# A nanobody against the helical face of a ParE toxin

The site posed a problem of mixed chemistry: its helices displayed leucine, valine and alanine, which are favorable to bury, among acidic and basic side chains, which are costly to strip of water. The target was the ParE toxin of a type II ParDE toxin-antitoxin system from Actinomyces, and the binder was a nanobody (VHH).

Target sequence: MRSYVVRYLPRAQQELADAGLSVLEVSGDVDSAVRTVRHIVTVINSLSTMPSRHRVYTPSRSLSREYRYVRADQHLAFYWVDDESATVTVVRIIHVRADISRHLE

Starting nanobody: QVKLEESGGGLVQAGGSLRLSCAASGRTFSIFIMGWFRQTPGKERELVAAILWSDGRTHYADSVKGRFTISRDNAKSTVYLQMNSLKPEDTAVYYCAALDIFRPDAYWGPGTQVTVSS

Predicted structure:
Amino acid sequence: MRSYVVRYLPRAQQELADAGLSVLEVSGDVDSAVRTVRHIVTVINSLSTMPSRHRVYTPSRSLSREYRYVRADQHLAFYWVDDESATVTVVRIIHVRADISRHLE
Amino acid sequence: QVKLEESGGGLVQAGGSLRLSCAASGRTFSIFIMGWFRQTPGKERELVAAILWSDGRTHYADSVKGRFTISRDNAKSTVYLQMNSLKPEDTAVYYCAALDIFRPDAYWGPGTQVTVSS
């Protein structure tokens, strides 16, 4: 079974921390914030094997890169797979309701 | 494992200032948020301020906005809480906390007493 190195772009690292901070702000509960971040990281770490098993992101712009995504509870992690370097790059970590919020406003 | 040690607490008059420090040592590379909490007897700990490890964005409880400033020194693995315009209501034990990606629970310091006299 081929193993991929999973890395995060700076923006995705920030968005992961933002997810934890958001839970901390709303709840005041450090344990809840830690659990939220750990769940996201656990799902993302599973991408070290068979990372191309998850859905490709559409709608497309004409992008130079193929994006895949995976759901971790209330967040989606968007990533690239580079088979030549055996690397998964996490590009964005976005709350699922962000799009619904925009649409309904 | 990460160890947190607070310093800078003490007795101060209302309107005065204190600066708390929290030094993190050990395997700190996976910490993503550090913050300050405070607790008075009979109450649960409450969030005072938090700072994102990677980019320095901050969050403050409403009761301290404009008076307290959290900051970080990356080279020393230390966070600070500058407390200005102190009020008797700020009297509490202040705890430093660090949230780690790989650990199920936060790391906590032993706490430092801040007492604000009128």
């Amino acid at each position: 079974m081929r193993s991929y190195v999973v890395r995060y772009l700076p923006r995705a690292q920030q968005e992961l921390a933002d997810a934890g901070l958001s839970v901390l702000e709303v709840s005041g509960d450090v344990d809840s914030a830690v659990r939220t971040v750990r769940h996201i990281v656990t799902v993302i770490n599973s991408l070290s094997t068979m990372p191309s098993r998850h859905r490709v992101y559409t709608p497309s712009r004409s992008l130079s890169r193929e994006y895949r995504y995976v759901r971790a509870d209330q967040h989606l992690a968007f990533y690239w797979v580079d088979d030549e370097s055996a690397t998964v790059t996490v590009v964005r970590i976005i709350h699922v309701r962000a799009d619904i919020s925009r649409h309904l406003e | 494992q990460v160890k947190l040690e607070e310093s800078g607490g003490g007795l101060v008059q209302a309107g005065g200032s204190l600066r708390l420090s929290c030094a993190a040592s050990g395997r700190t590379f996976s910490i993503f948020i550090m913050g300050w909490f405070r607790q008075t007897p009979g109450k649960e700990r409450e969030l005072v301020a938090a700072i994102l490890w990677s980019d320095g964005r901050t969050h403050y409880a409403d009761s301290v906005k404009g008076r307290f400033t959290i900051s970080r020194d990356n080279a020393k693995s230390t966070v600070y809480l500058q407390m200005n315009s102190l009020k008797p209501e700020d009297t509490a034990v202040y705890y430093c906390a660090a949230l780690d990606i790989f650990r199920p629970d936060a790391y906590w310091g032993p706490g430092t007493q801040v007492t604000v006299s009128s």

Residues are numbered sequentially along each chain, not by an antibody scheme. Every structure was modeled, and every binding outcome is a prediction from the modeled interface, not a measurement.

At the start, binder F32 and I33 in CDR1 lay against target A17, G20, L21 and V37. CDR2 met target Q14, D18, L21 and E25, while CDR3 reached target L16, V30, V34, R38 and V41. A script chose the substitutions, all in the binder. Each mutant was built on and compared with the best design so far, called the reference.

## CDR3 and CDR2 along the helices

R103→K with P104→F, both in CDR3, was predicted to be neutral for binding. R103 had only grazed target V34 and R38, and lysine held no steady contact. Phenylalanine leaned on target R38 as proline had, so the larger ring found no new partner. The starting design remained the reference.

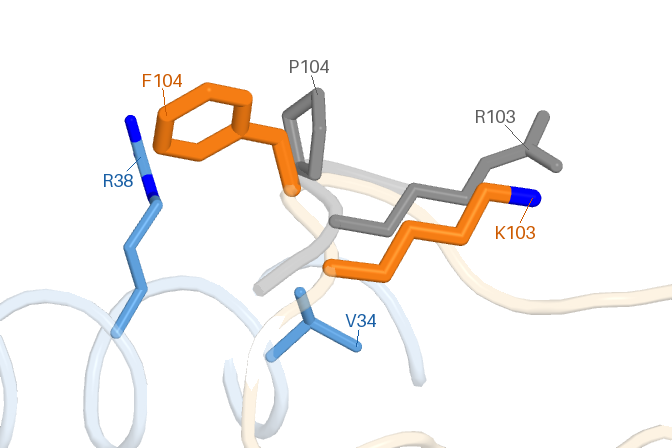
R103→K and P104→F near target V34 and R38, with old side chains gray, new ones orange and target residues blue, as in all close-ups. Dashes in these pictures mark polar contacts in a single prediction; the description keeps to bonds found in a majority of the models.

Introducing L52→I in CDR2 with R103→Y left expected binding steady. L52 had rested on target A17 and L21, but the mutant could not be placed reliably, so its contacts were unknown and the comparison uncertain. It was not kept.

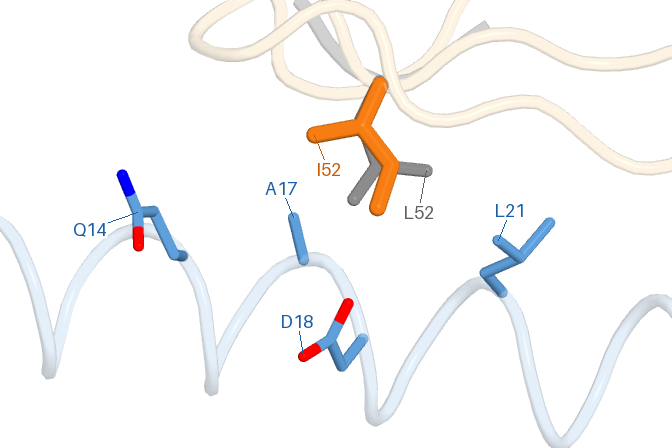
L52→I with target Q14, A17, D18 and L21.

After L52→I with D105→A in CDR3, predicted affinity improved. I52 kept target L21 but lost A17. D105 had sat close to target D31, and alanine removed that pairing of negative charges. Nearby, binder F102 gained target Q13, and binder P104 gained target V37 and a backbone hydrogen bond to R38. Relief of repulsion was a plausible cause, though neither substitution was tested alone. This became the reference.

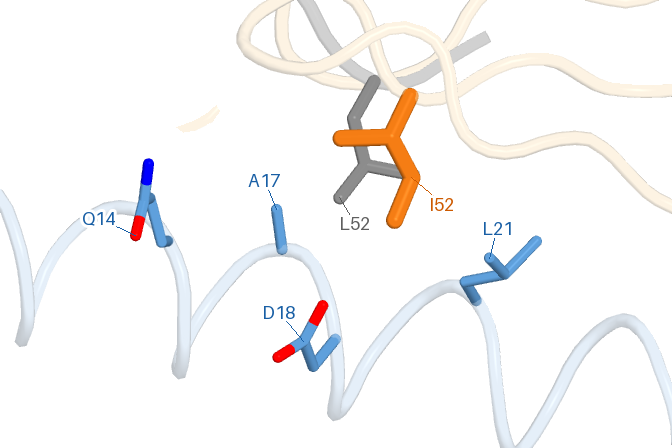
L52→I beside target Q14, A17, D18 and L21.

## The loops from target Y8 to V34

F32→L in CDR1 with I101→M in CDR3 produced much tighter modeled binding. Leucine touched target L16 as well as A17. Methionine, longer and unbranched, extended beyond target L16 to Y8 and Q13, which binder F102 ceased to touch. Binder I52 also gained target D18, and binder L99 gained target A33. The two flexible nonpolar chains probably fitted this patch better than a rigid ring and a β-branched residue. Both were carried forward.

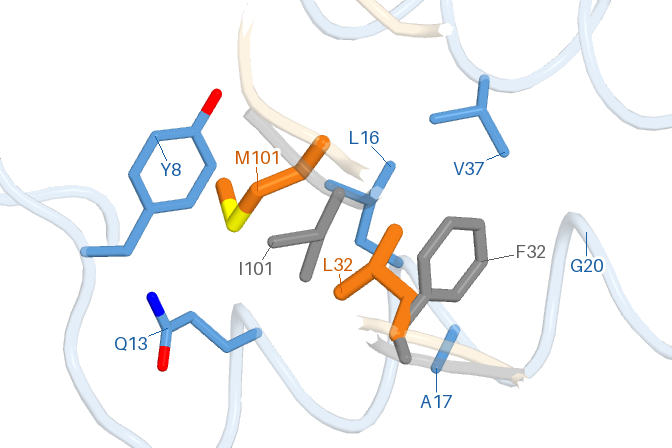
F32→L and I101→M among target Y8, Q13, L16, A17, G20 and V37.

The CDR3 pair F102→N and R103→Y came out as probably a worse binder in the prediction, and was dropped. Neither position held a steady target contact before or after. Binder I52 lost target D18 and binder L99 lost target A33, suggesting an indirect effect that the local contacts did not explain.

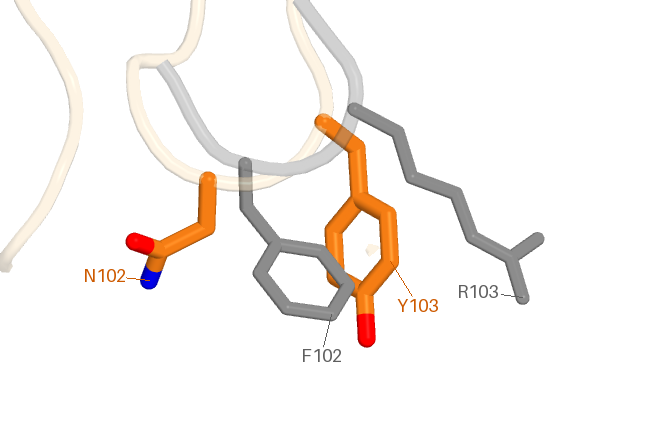
F102→N and R103→Y, with no target residue close enough to draw.

F29→S in CDR1 with R103→Y was likely neutral for predicted binding. Neither the old nor the new side chains engaged the target steadily, which fitted the lack of effect. The reference stayed.

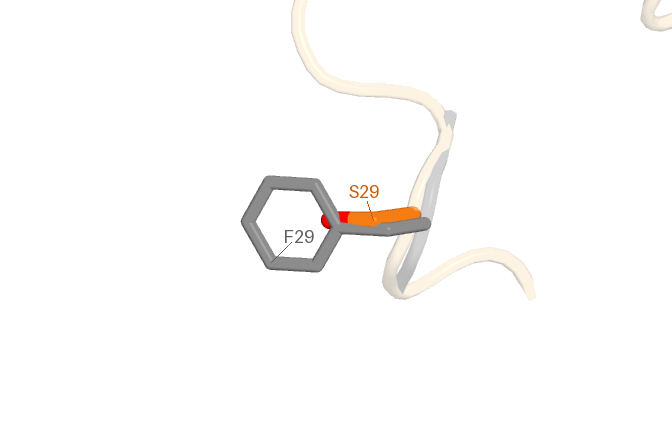
F29→S, with no target residue near enough to show.

With D55→S in CDR2 and A106→P in CDR3, the model indicated tighter binding. Proline settled onto target V30 and V34, which alanine had only brushed, and its ring may also have stiffened the loop. Serine gave up the aspartate's hydrogen bond to target Q14 but removed a negative charge near an acidic surface. Binder R57 gained target L21 and a salt bridge to E25, while binder H59 lost its hydrogen bond to E25. Contacts of binder L47 with target L24 and binder P104 with target V37 also lapsed. The pair entered the reference.

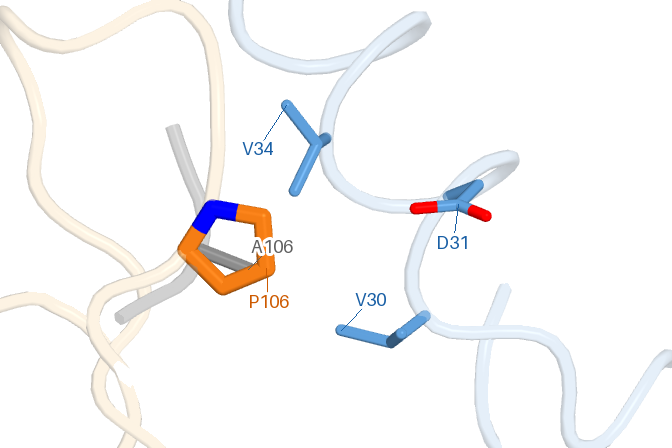
A106→P beside target V30, D31 and V34.

## CDR1 and the neighboring loops

Predicted affinity after L32→N with P104→M fell sharply. Leucine had covered target Q13, L16 and A17, whereas asparagine retained only A17. M104 rested on target R38, which proline had merely skimmed. A polar amide probably suited the nonpolar patch poorly, though the two effects were not separated. The mutant was discarded.

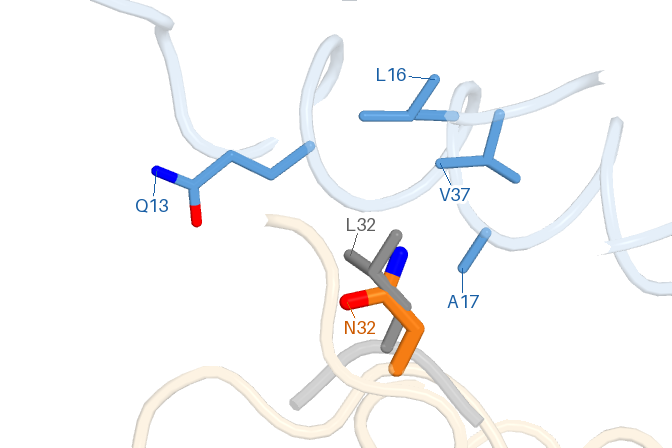
L32→N with target Q13, L16, A17 and V37.

T58→V in CDR2 with F102→S produced much looser computed binding and was not kept. Position 58 only grazed target E25, and position 102 target R38, both before and after. Binder L99 lost target A33 and binder L47 regained target L24, but these small shifts did not explain so large a drop.

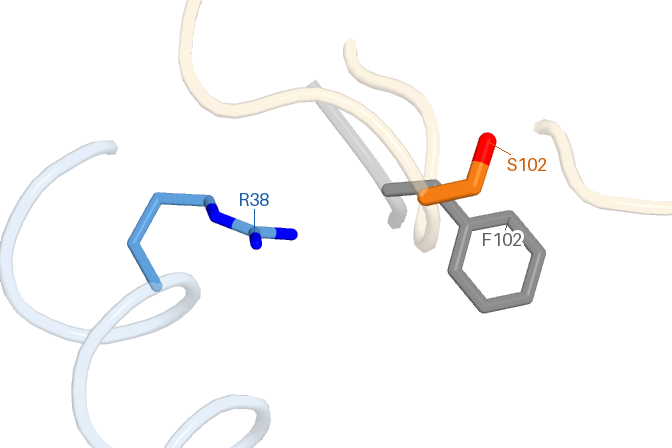
F102→S near target R38.

L32→F with M101→I, restoring the starting residues, was predicted to make a far worse binder. Phenylalanine touched target A17 and V37 but missed Q13 and L16. Isoleucine lost the methionine's packing on target Y8, Q13 and L16, along with a backbone hydrogen bond to R38. Binder R57 also let go of target L21 and E25. The reversal supported L32 and M101 as a pair, and both stayed.

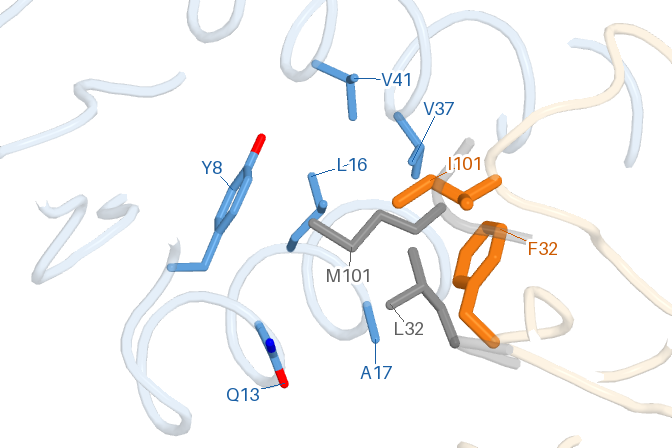
L32→F and M101→I among target Y8, Q13, L16, A17, V37 and V41.

L32→N with I52→F was predicted to be strongly detrimental. No trustworthy pose emerged, so the new contacts could not be read. The pair removed the leucine from target L16 and put a bulky ring where isoleucine had fitted against target A17, D18 and L21. Either could have hurt, and neither was kept.

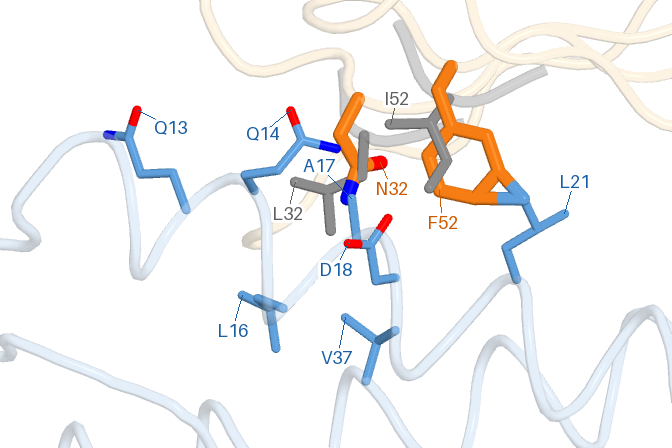
L32→N and I52→F with target Q13, Q14, L16, A17, D18, L21 and V37.

When L32→G and I33→V were introduced, expected binding became much looser. Glycine, lacking a side chain, scarcely reached target A17. Valine kept target A17 and L21 but lost G20 and L24. Binder M101 shifted from target Y8 and Q13 toward A17 and V37. Shrinking both CDR1 residues probably left the helix poorly covered, and the reference stood.

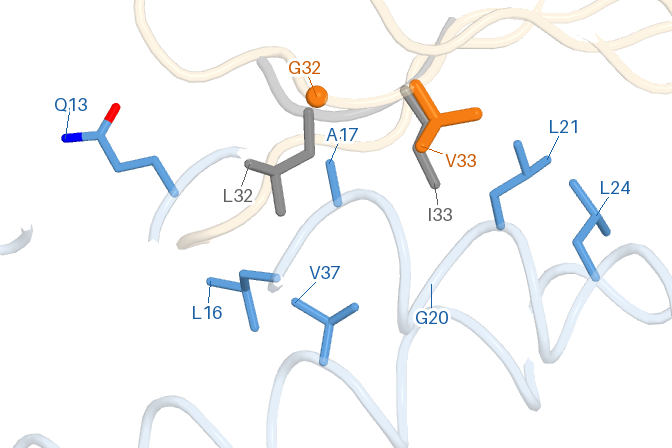
L32→G and I33→V with target Q13, L16, A17, G20, L21, L24 and V37.

## CDR2, CDR3 and their CDR1 partners

Modeled affinity after H59→F in CDR2 with R103→E was greatly reduced. Phenylalanine lay on target E25 as histidine had, but offered the carboxylate no polar partner. E103 lost the arginine's faint contacts with target V34 and R38 and reversed its charge. Either change might have suited this partly acidic face poorly. The mutant was set aside.

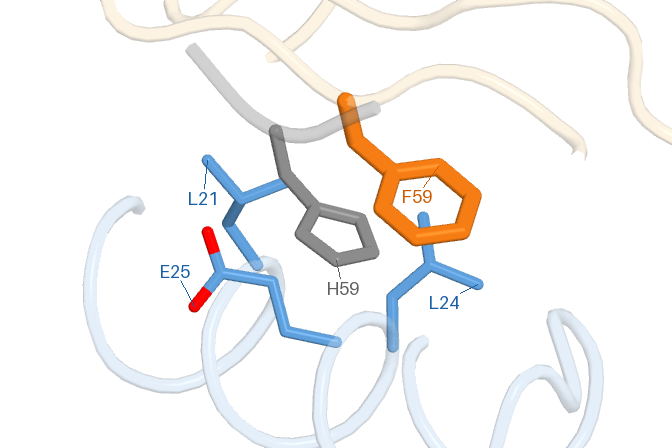
H59→F beside target L21, L24 and E25.

W53→L in CDR2 with F102→N produced tighter predicted binding. Position 53 had no steady target contact with either residue. N102 lightly touched target V41 as well as R38, and binder M101 gained packing on V41, perhaps through a small loop adjustment. F102→N had earlier been part of a mutant predicted to bind worse, so its effect could not be separated from its context. Both substitutions joined the reference.

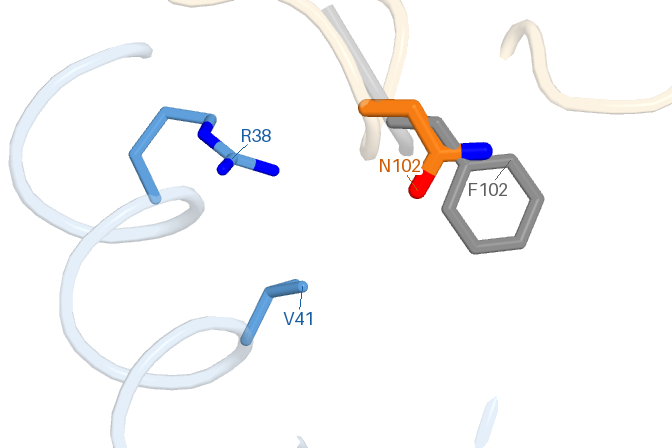
F102→N near target R38 and V41.

S55→D with N102→F gave what was computed to be a far worse binder. Aspartate recovered the hydrogen bond to target Q14 but sat close to the like charge of target D18. F102 packed on target V41, yet binder M101 lost its backbone hydrogen bond to target R38, and binder R57 lost target L21. Repulsion and a displaced CDR3 may have outweighed the gains. Neither substitution was retained.

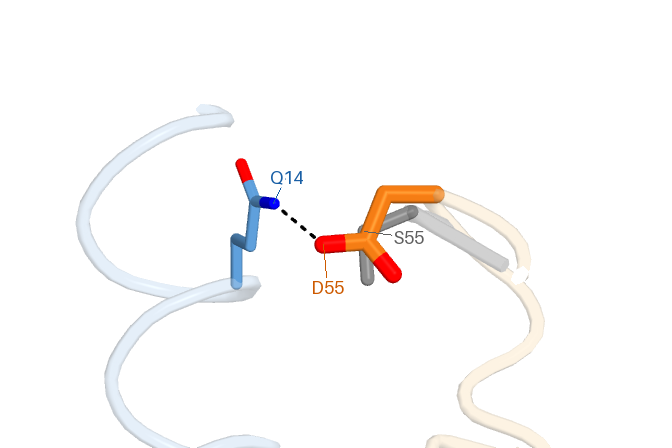
S55→D beside target Q14.

L32→M with S54→A in CDR2 was predicted to be detrimental. Methionine kept target L16 and A17 but traded Q13 for V37, while binder L99 traded target A33 and V37 for V30. Position 54 only brushed target Q14 either way. Shape probably mattered at 32 beyond being nonpolar, although S54→A may have contributed. The reference was unchanged.

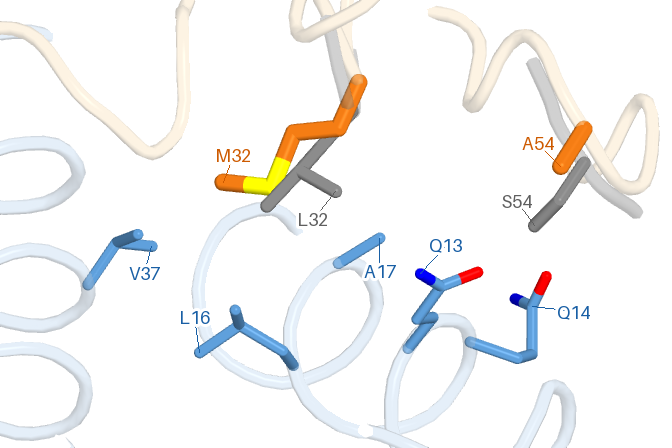
L32→M and S54→A with target Q13, Q14, L16, A17 and V37.

Introducing I33→P with R103→N led to much looser binding in the model. Isoleucine had covered target G20 and L21, whereas proline hardly reached A17, and N103 held no steady contact. Binder L32 lost target L16, and binder H59 moved onto target L21 and L24. Proline may have both shortened the reach of CDR1 and distorted its backbone. The mutant was dropped.

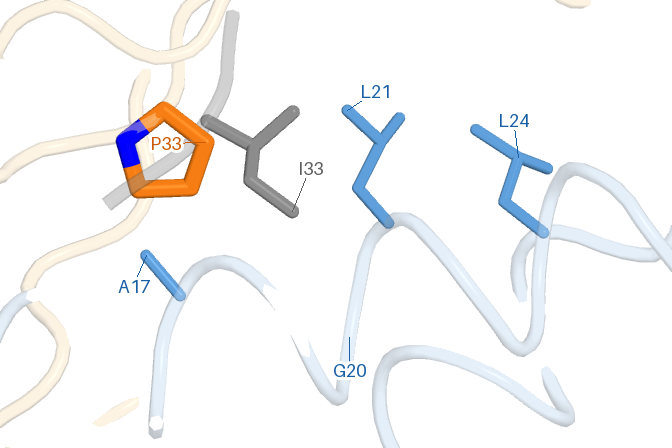
I33→P with target A17, G20, L21 and L24.

Expected affinity after L32→R with R103→M dropped steeply, and the reference was retained. The complex could not be modeled with confidence, so any explanation was tentative. Arginine would have brought a long, charged chain to the patch where leucine covered target Q13, L16 and A17, while position 103 had been only marginally in contact.

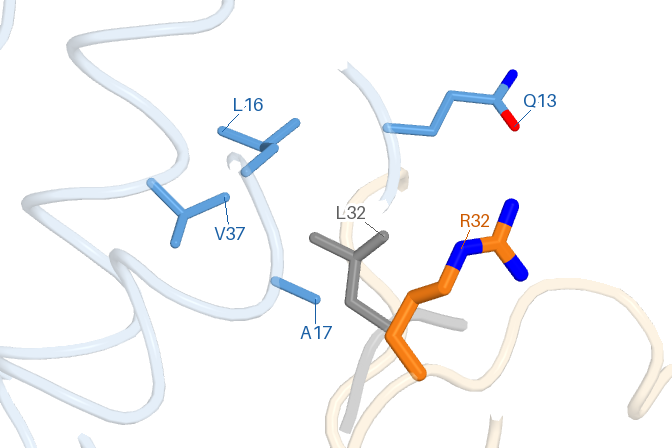
L32→R with target Q13, L16, A17 and V37.

## The whole interface

The best design carried F32→L, L52→I, W53→L, D55→S, I101→M, F102→N, D105→A and A106→P. It was predicted to bind far better than the start, with a confidently modeled interface.

Final nanobody: QVKLEESGGGLVQAGGSLRLSCAASGRTFSILIMGWFRQTPGKERELVAAIILSSGRTHYADSVKGRFTISRDNAKSTVYLQMNSLKPEDTAVYYCAALDMNRPAPYWGPGTQVTVSS

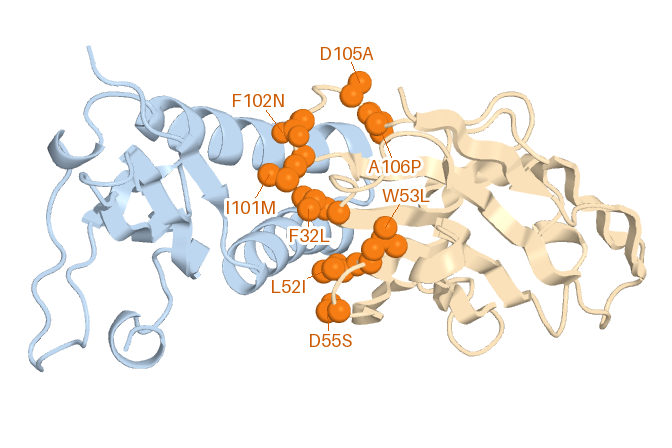
The final complex, with the target pale blue, the binder pale orange and side chains that differ from the start as orange spheres.

Substitutions always came in pairs, so preferences at single positions remain inferences. The predictions favored aliphatic side chains of well-matched shape: binder L32 on target Q13, L16 and A17, binder I33 on target G20 and L21, and binder I52 on target A17, D18 and L21. In CDR3 they favored M101, spanning target Y8, L16 and V41 with a backbone hydrogen bond to R38, and P106 on target V30 and V34. Binder F37, L47, L99 and W108, never varied, completed the nonpolar cover from target L24 to V37.

At the acidic rim, the favored design paired binder R57 with target D18, kept binder H59 on target E25, and placed small, uncharged residues at binder 55 and 105. The predictions argued against binder acids near target D18 or D31, against polar, charged, aromatic or absent side chains at binder 32, and against shortening binder 33 or returning to isoleucine at 101.